Editing a minibinder against a bacterial muconolactone isomerase domain

An arginine stood out in this site, reaching from a target helix to hydrogen-bond with the backbone of two different binder helices. The target was a bacterial muconolactone isomerase domain-containing protein, and the design was a helical minibinder of 67 residues. Every structure here was predicted and every binding outcome inferred from those predictions, with nothing measured.

Target sequence: MQKCIDPDLMLNQYMVEISLPGMLTREFTNLIPAQRARVNELIQAGSIQSYMLSIDRSRLWVVMNARSESQVSQLLDSFPIMTHCEALVHELMFHDMATHQLPKMSMN

Starting design: SAVRDELDSAALKLMPGAPPPEEAARQTRHYSAMLAKAQAMHRRGEGDKEEVEDAIHALKLIIMLLQ

Backbone model:
């Protein structure tokens, strides 16, 4: 369902960098199913635009659409894994994306 | 350890969702074989007990996330 967006309700975009623990405990890994579910909810709601993990597993990057940095903080607090992580938030001046999927290395 | 790194990587890769059914089945076979080996080690008391138990836990989680 789409309607006109009020200029006062326009969303800003944020790059969030989440630092993951170096060694995953059972406590952390037990949260992964809930983390998957929560992130999928936020993607469907339009609050998360992209969700990326560095190859060394140390950084999780999330592009968020939100009204303010305060709302970003509230959304991050809802991530089940956040009690094990630290986050840095940067408001974006622009976020330009290709219209096709990025080339993938081997998927197999 | 290299095994622990692989299991951590596998669990984190599954955070967004399960792969397509054919790939999920392939990975399930792979991790199920590892689980069976780890469970046999546990029954025989081989290896470090805590490390073997952690591997079993991670493997069960990965297999569940592939469903």
């Amino acid at each position: 369902m789409q309607k006109c967006i009020d200029p006062d309700l326009m969303l800003n975009q944020y790059m969030v960098e989440i630092s993951l623990p170096g060694m995953l405990t059972r406590e952390f890994t037990n949260l992964i199913p809930a983390q998957r579910a929560r992130v999928n909810e936020l993607i469907q709601a339009g609050s998360i635009q992209s969700y990326m993990l560095s190859i060394d597993r140390s950084r999780l990057w999330v592009v968020m659409n939100a009204r303010s940095e305060s709302q970003v903080s509230q959304l991050l607090d809802s991530f089940p894994i956040m009690t094990h992580c630290e986050a840095l938030v940067h408001e974006l001046m622009f976020h330009d994306m290709a219209t096709h999927q990025l080339p993938k290395m081997s998927m197999n | 350890s290299a095994v622990r790194d692989e299991l951590d990587s596998a669990a984190l890769k599954l955070m967004p969702g399960a792969p397509p059914p054919e790939e999920a089945a392939r990975q399930t076979r792979h991790y199920s074989a590892m689980l069976a080996k780890a469970q046999a080690m546990h029954r025989r008391g081989e290896g470090d007990k805590e490390e073997v138990e952690d591997a079993i836990h991670a493997l069960k989680l990965i297999i569940m996330l592939l469903q």

That arginine was target R36. The binder's first helix ran past target L24, L53, R57 and I32, while its third lay along the target helix carrying R26, T29 and P33. Each round tried one edit on the current lead, the best design up to that point.

Round 1. With R4→K, computed binding went up, and the edit was kept. In the first helix, arginine had rested against target M23 and hydrogen-bonded to the backbone of target L24; lysine kept only the hydrogen bond. Binder M15 picked up target Y51, while binder L12 let go of target L20. This exchange did not obviously explain the gain.

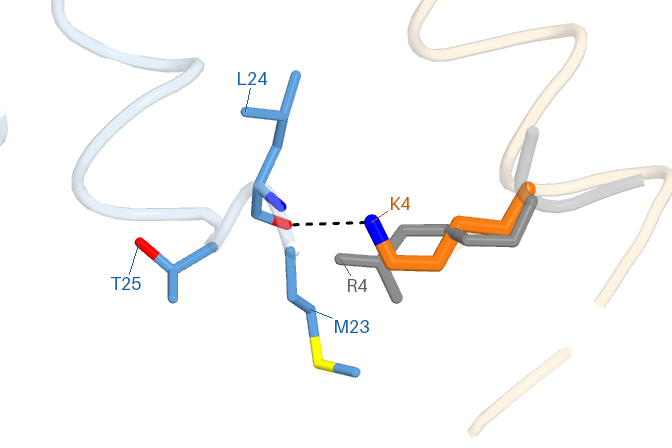
R4→K beside target M23, L24 and T25, with the old side chain gray, the new one orange and the target residues blue. The close-ups each come from a single predicted structure, whose polar contacts are dashed; the discussion ignores those that don't recur across predictions.

Round 2. E53→R sent computed binding down. The glutamate, in the third helix, had only grazed target R26. Its replacement put a positive charge close to that arginine, so repulsion was the likely cost.

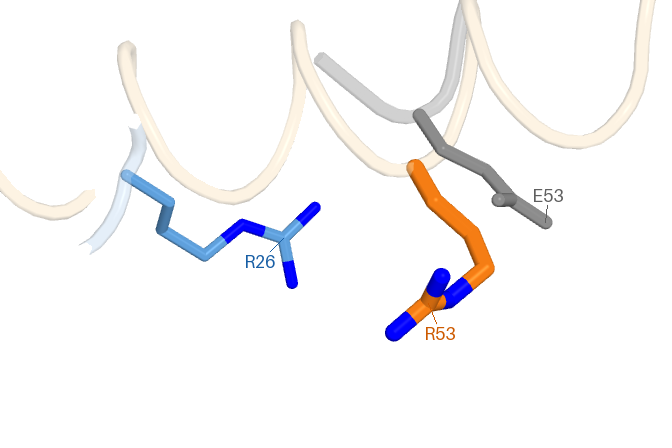
E53→R with target R26.

Round 3. S9→G left computed binding about level, and serine stayed. Glycine gave up this first-helix position's hydrogen bond to target R57, and binder L12 lost target L53. A new hydrogen bond from the backbone of binder E53 to target R26 may have compensated.

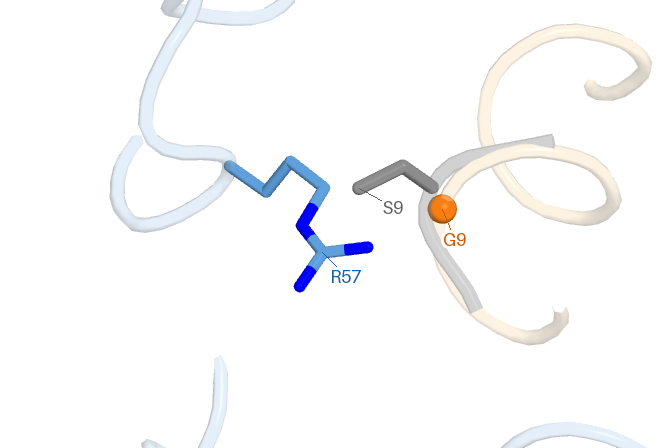
S9→G with target R57.

Round 4. After L14→I, computed binding went down sharply. The backbone of this first-helix leucine had hydrogen-bonded to target R36, which isoleucine hardly reached. Binder L65 also lost target I32, and added packing by binder L12, M15 and P16 did not make up the difference. Isoleucine branches close to the backbone and may have shifted it.

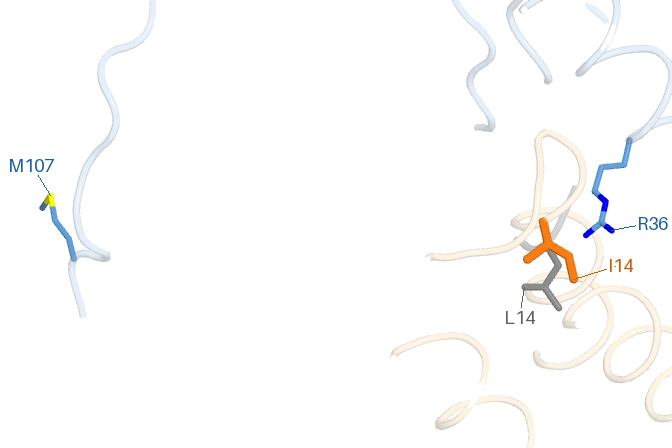
L14→I with target R36 and M107.

Round 5. L12→I brought computed binding down. Leucine had projected from the first helix against target L24, L53 and R57. Isoleucine kept the last two but lost L24, although binder M15 gained target Q35. Since the two side chains are similarly hydrophobic, shape probably made the difference.

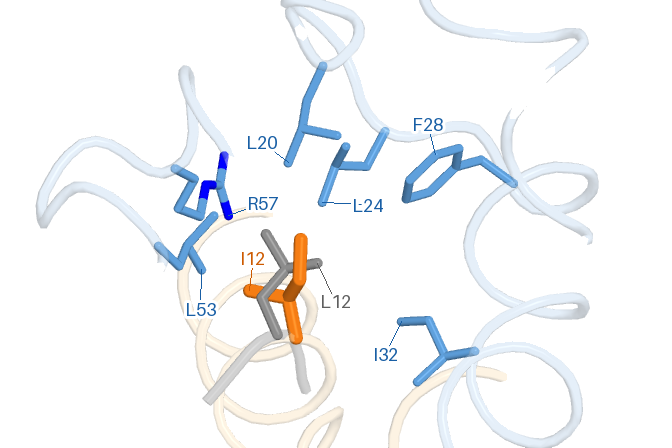
L12→I among target L20, L24, F28, I32, L53 and R57.

Round 6. L59→A took computed binding up and joined the current lead. Neither side chain at this third-helix position made a lasting contact with the target. Elsewhere, binder K4 now met target M23, binder L12 regained target L20, and binder E53 formed a salt bridge with target R26, while binder M15 lost target Y51. The effect was presumably indirect, perhaps because a smaller side chain let the binder's helices settle differently.

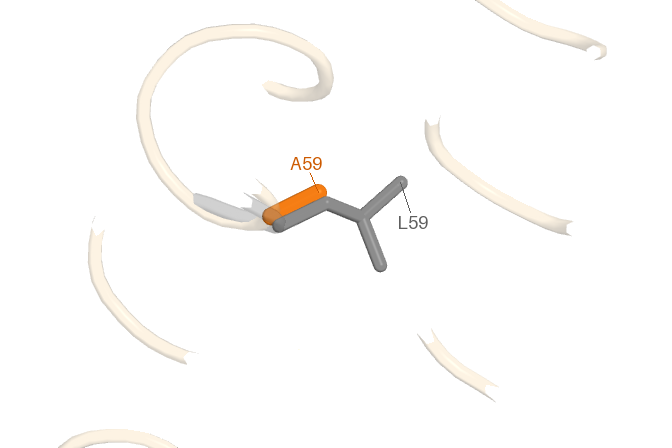
L59→A, with no target residue near enough to be drawn.

Round 7. With D8→N, computed binding went down. Both side chains lay against target L24, but binder K4 lost both its target contacts, and the salt bridge from binder E53 to target R26 disappeared. Binder M15 gained target L60. The aspartate's negative charge may have helped position K4, one helical turn away.

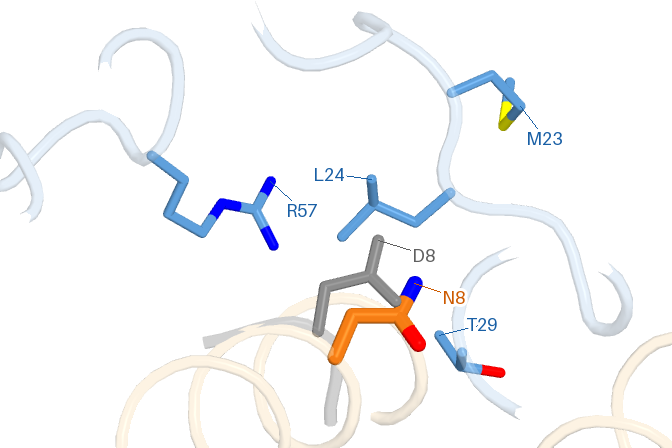
D8→N with target M23, L24, T29 and R57.

Round 8. K4→Y drove computed binding far down. Lysine had touched target M23 and hydrogen-bonded to the backbone of target L24, whereas tyrosine found no stable partner. Binder L12 also lost target L53, though binder M15 gained target L60. A rigid ring was apparently a poor substitute for a flexible hydrogen-bond donor beside this target loop.

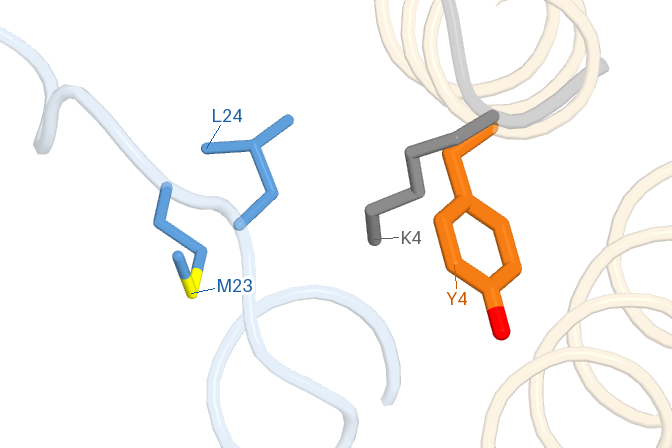
K4→Y with target M23 and L24.

Round 9. On L14→A, computed binding went down steeply. The backbone hydrogen bond to target R36 was lost again, and binder K4 came off target M23. Alanine suits helices and has no branch, so branching alone could not explain both results here. More likely, leucine's particular size and shape held the backbone where R36 could reach it.

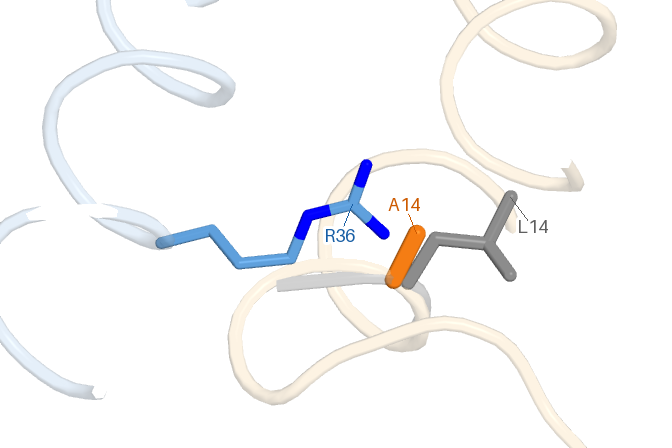
L14→A with target R36.

Round 10. A11→L sent computed binding up, and the edit was carried forward. Alanine in the first helix had only brushed target I32, while leucine reached target T29 and packed against it. Covering more of the target helix with a nonpolar side chain plausibly outweighed the contact lost between binder L65 and target I32.

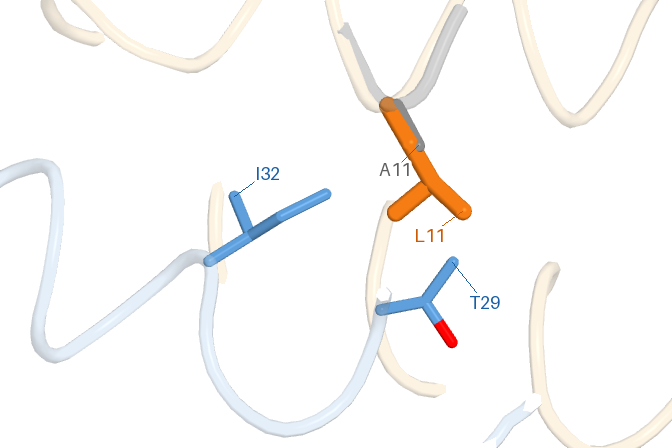
A11→L with target T29 and I32.

Round 11. L14→D took computed binding a long way down. Leucine had supported the backbone hydrogen bond to target R36, but with aspartate the complex could not be modelled reliably, so there were no new contacts to interpret. The result fitted a need for leucine's nonpolar bulk and shape.

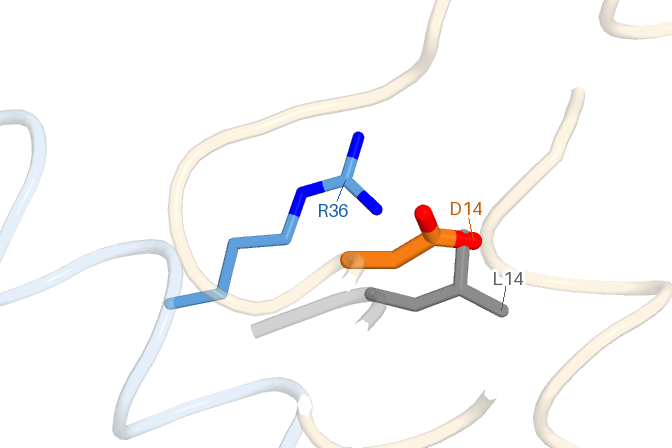
L14→D with target R36.

Round 12. With L65→K, computed binding went down heavily. Near the end of the third helix, leucine had leaned on target P33 and R36, with its backbone hydrogen-bonded to the latter. The lysine variant's placement was too uncertain to read. Trading nonpolar packing for a positive charge beside an arginine was a plausible cause.

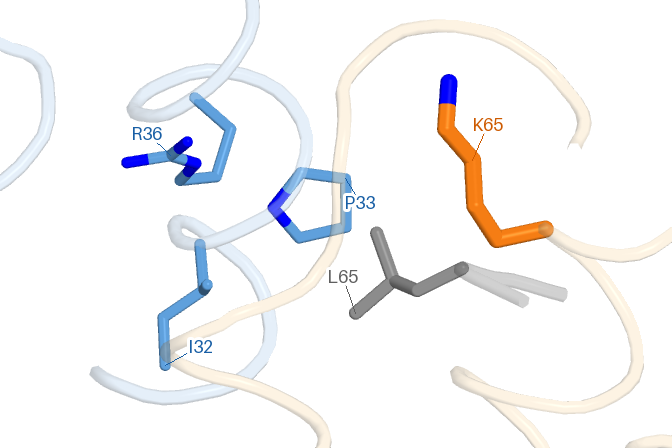
L65→K with target I32, P33 and R36.

Round 13. L12→I, repeated now that the current lead carried A59 and L11, pushed computed binding far down. Isoleucine kept target L24 and L53 and added F28, but gave up L20 and R57. Binder S9 still touched target R57 but no longer hydrogen-bonded to it, and binder M15 gained target L60. In both backgrounds, leucine seemed the better fit for this largely hydrophobic patch.

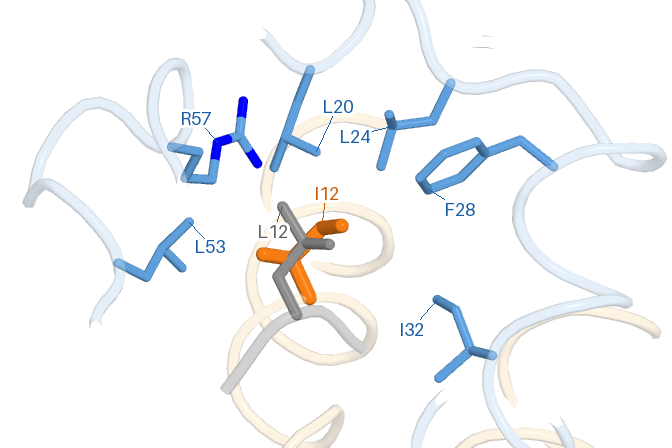
L12→I among target L20, L24, F28, I32, L53 and R57.

Round 14. After P16→G, computed binding was essentially unchanged, and the current lead kept proline. In the loop after the first helix, proline had sat against target Y51 and made a backbone hydrogen bond to target N40. Glycine merely skimmed target Y51 and N108, while binder M15 gained target L60 and binder L12 lost target L20. The contacts did not explain why these losses were tolerated.

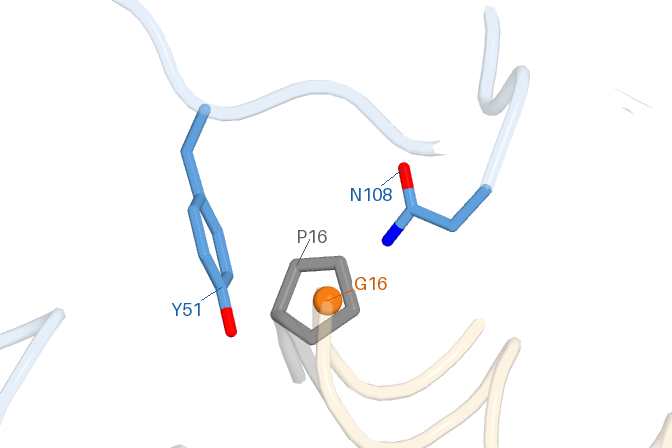
P16→G with target Y51 and N108.

Round 15. K4→V moved computed binding down. Valine lost both the packing against target M23 and the hydrogen bond to the backbone of target L24, and a new hydrogen bond from binder H57 to target T29 did not offset this. Of the four residues seen here, only lysine and arginine engaged the target loop, suggesting a need for a long, flexible donor.

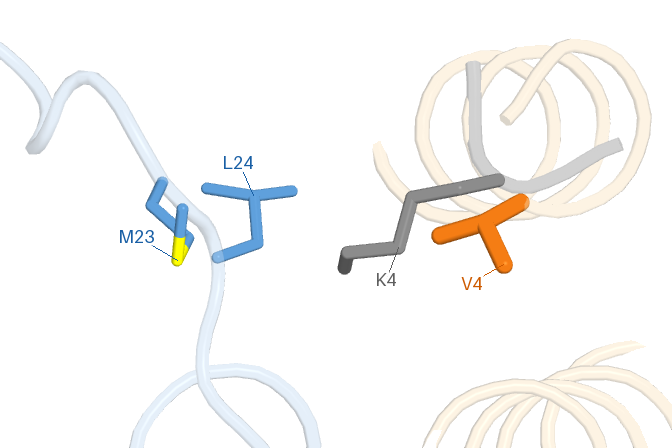
K4→V with target M23 and L24.

Round 16. With L11→S, computed binding went down by a wide margin. The packing against target T29 vanished, and serine made only glancing contact with target I32, as alanine had. Binder L65 regained target I32. Together with round 10, this pointed to the value of a larger nonpolar side chain at position 11.

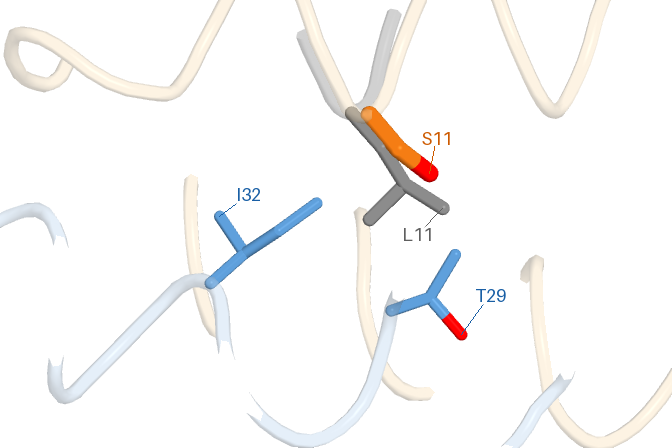
L11→S with target T29 and I32.

The best design overall carried R4→K + A11→L + L59→A. Its computed binding was far above that of the starting design, and its interface was predicted with confidence.

Final design: SAVKDELDSALLKLMPGAPPPEEAARQTRHYSAMLAKAQAMHRRGEGDKEEVEDAIHAAKLIIMLLQ

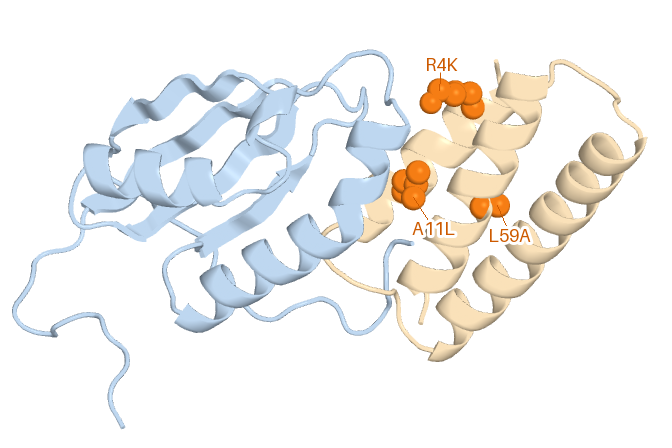
The whole final complex, with the target pale blue, the binder pale orange and the side chains that differ from the start as orange spheres.

Against this target, the predictions favored leucine at four binder positions: L11 against target T29, L12 among target L20, L24, L53 and R57, L14 with its backbone bonded to target R36, and L65 against target P33 and R36. They also favored a long, positively charged donor at position 4, preferably lysine, to reach the backbone of target L24. Aspartate was preferred to asparagine at position 8, and alanine to leucine at position 59, away from the interface.

Salt bridges from binder D5 to target R57 and from binder D54 to target R26, along with contacts from binder M15, H57, L61 and M64, filled out the modelled interface, but none of those positions was edited. Binder S9 and P16 also made contacts, yet each tolerated glycine.

The predictions argued against isoleucine at positions 12 and 14, small or polar side chains at 11 and 14, and tyrosine or valine at 4. They also disfavored positive charge at binder positions 53 and 65, which faced target R26 and R36.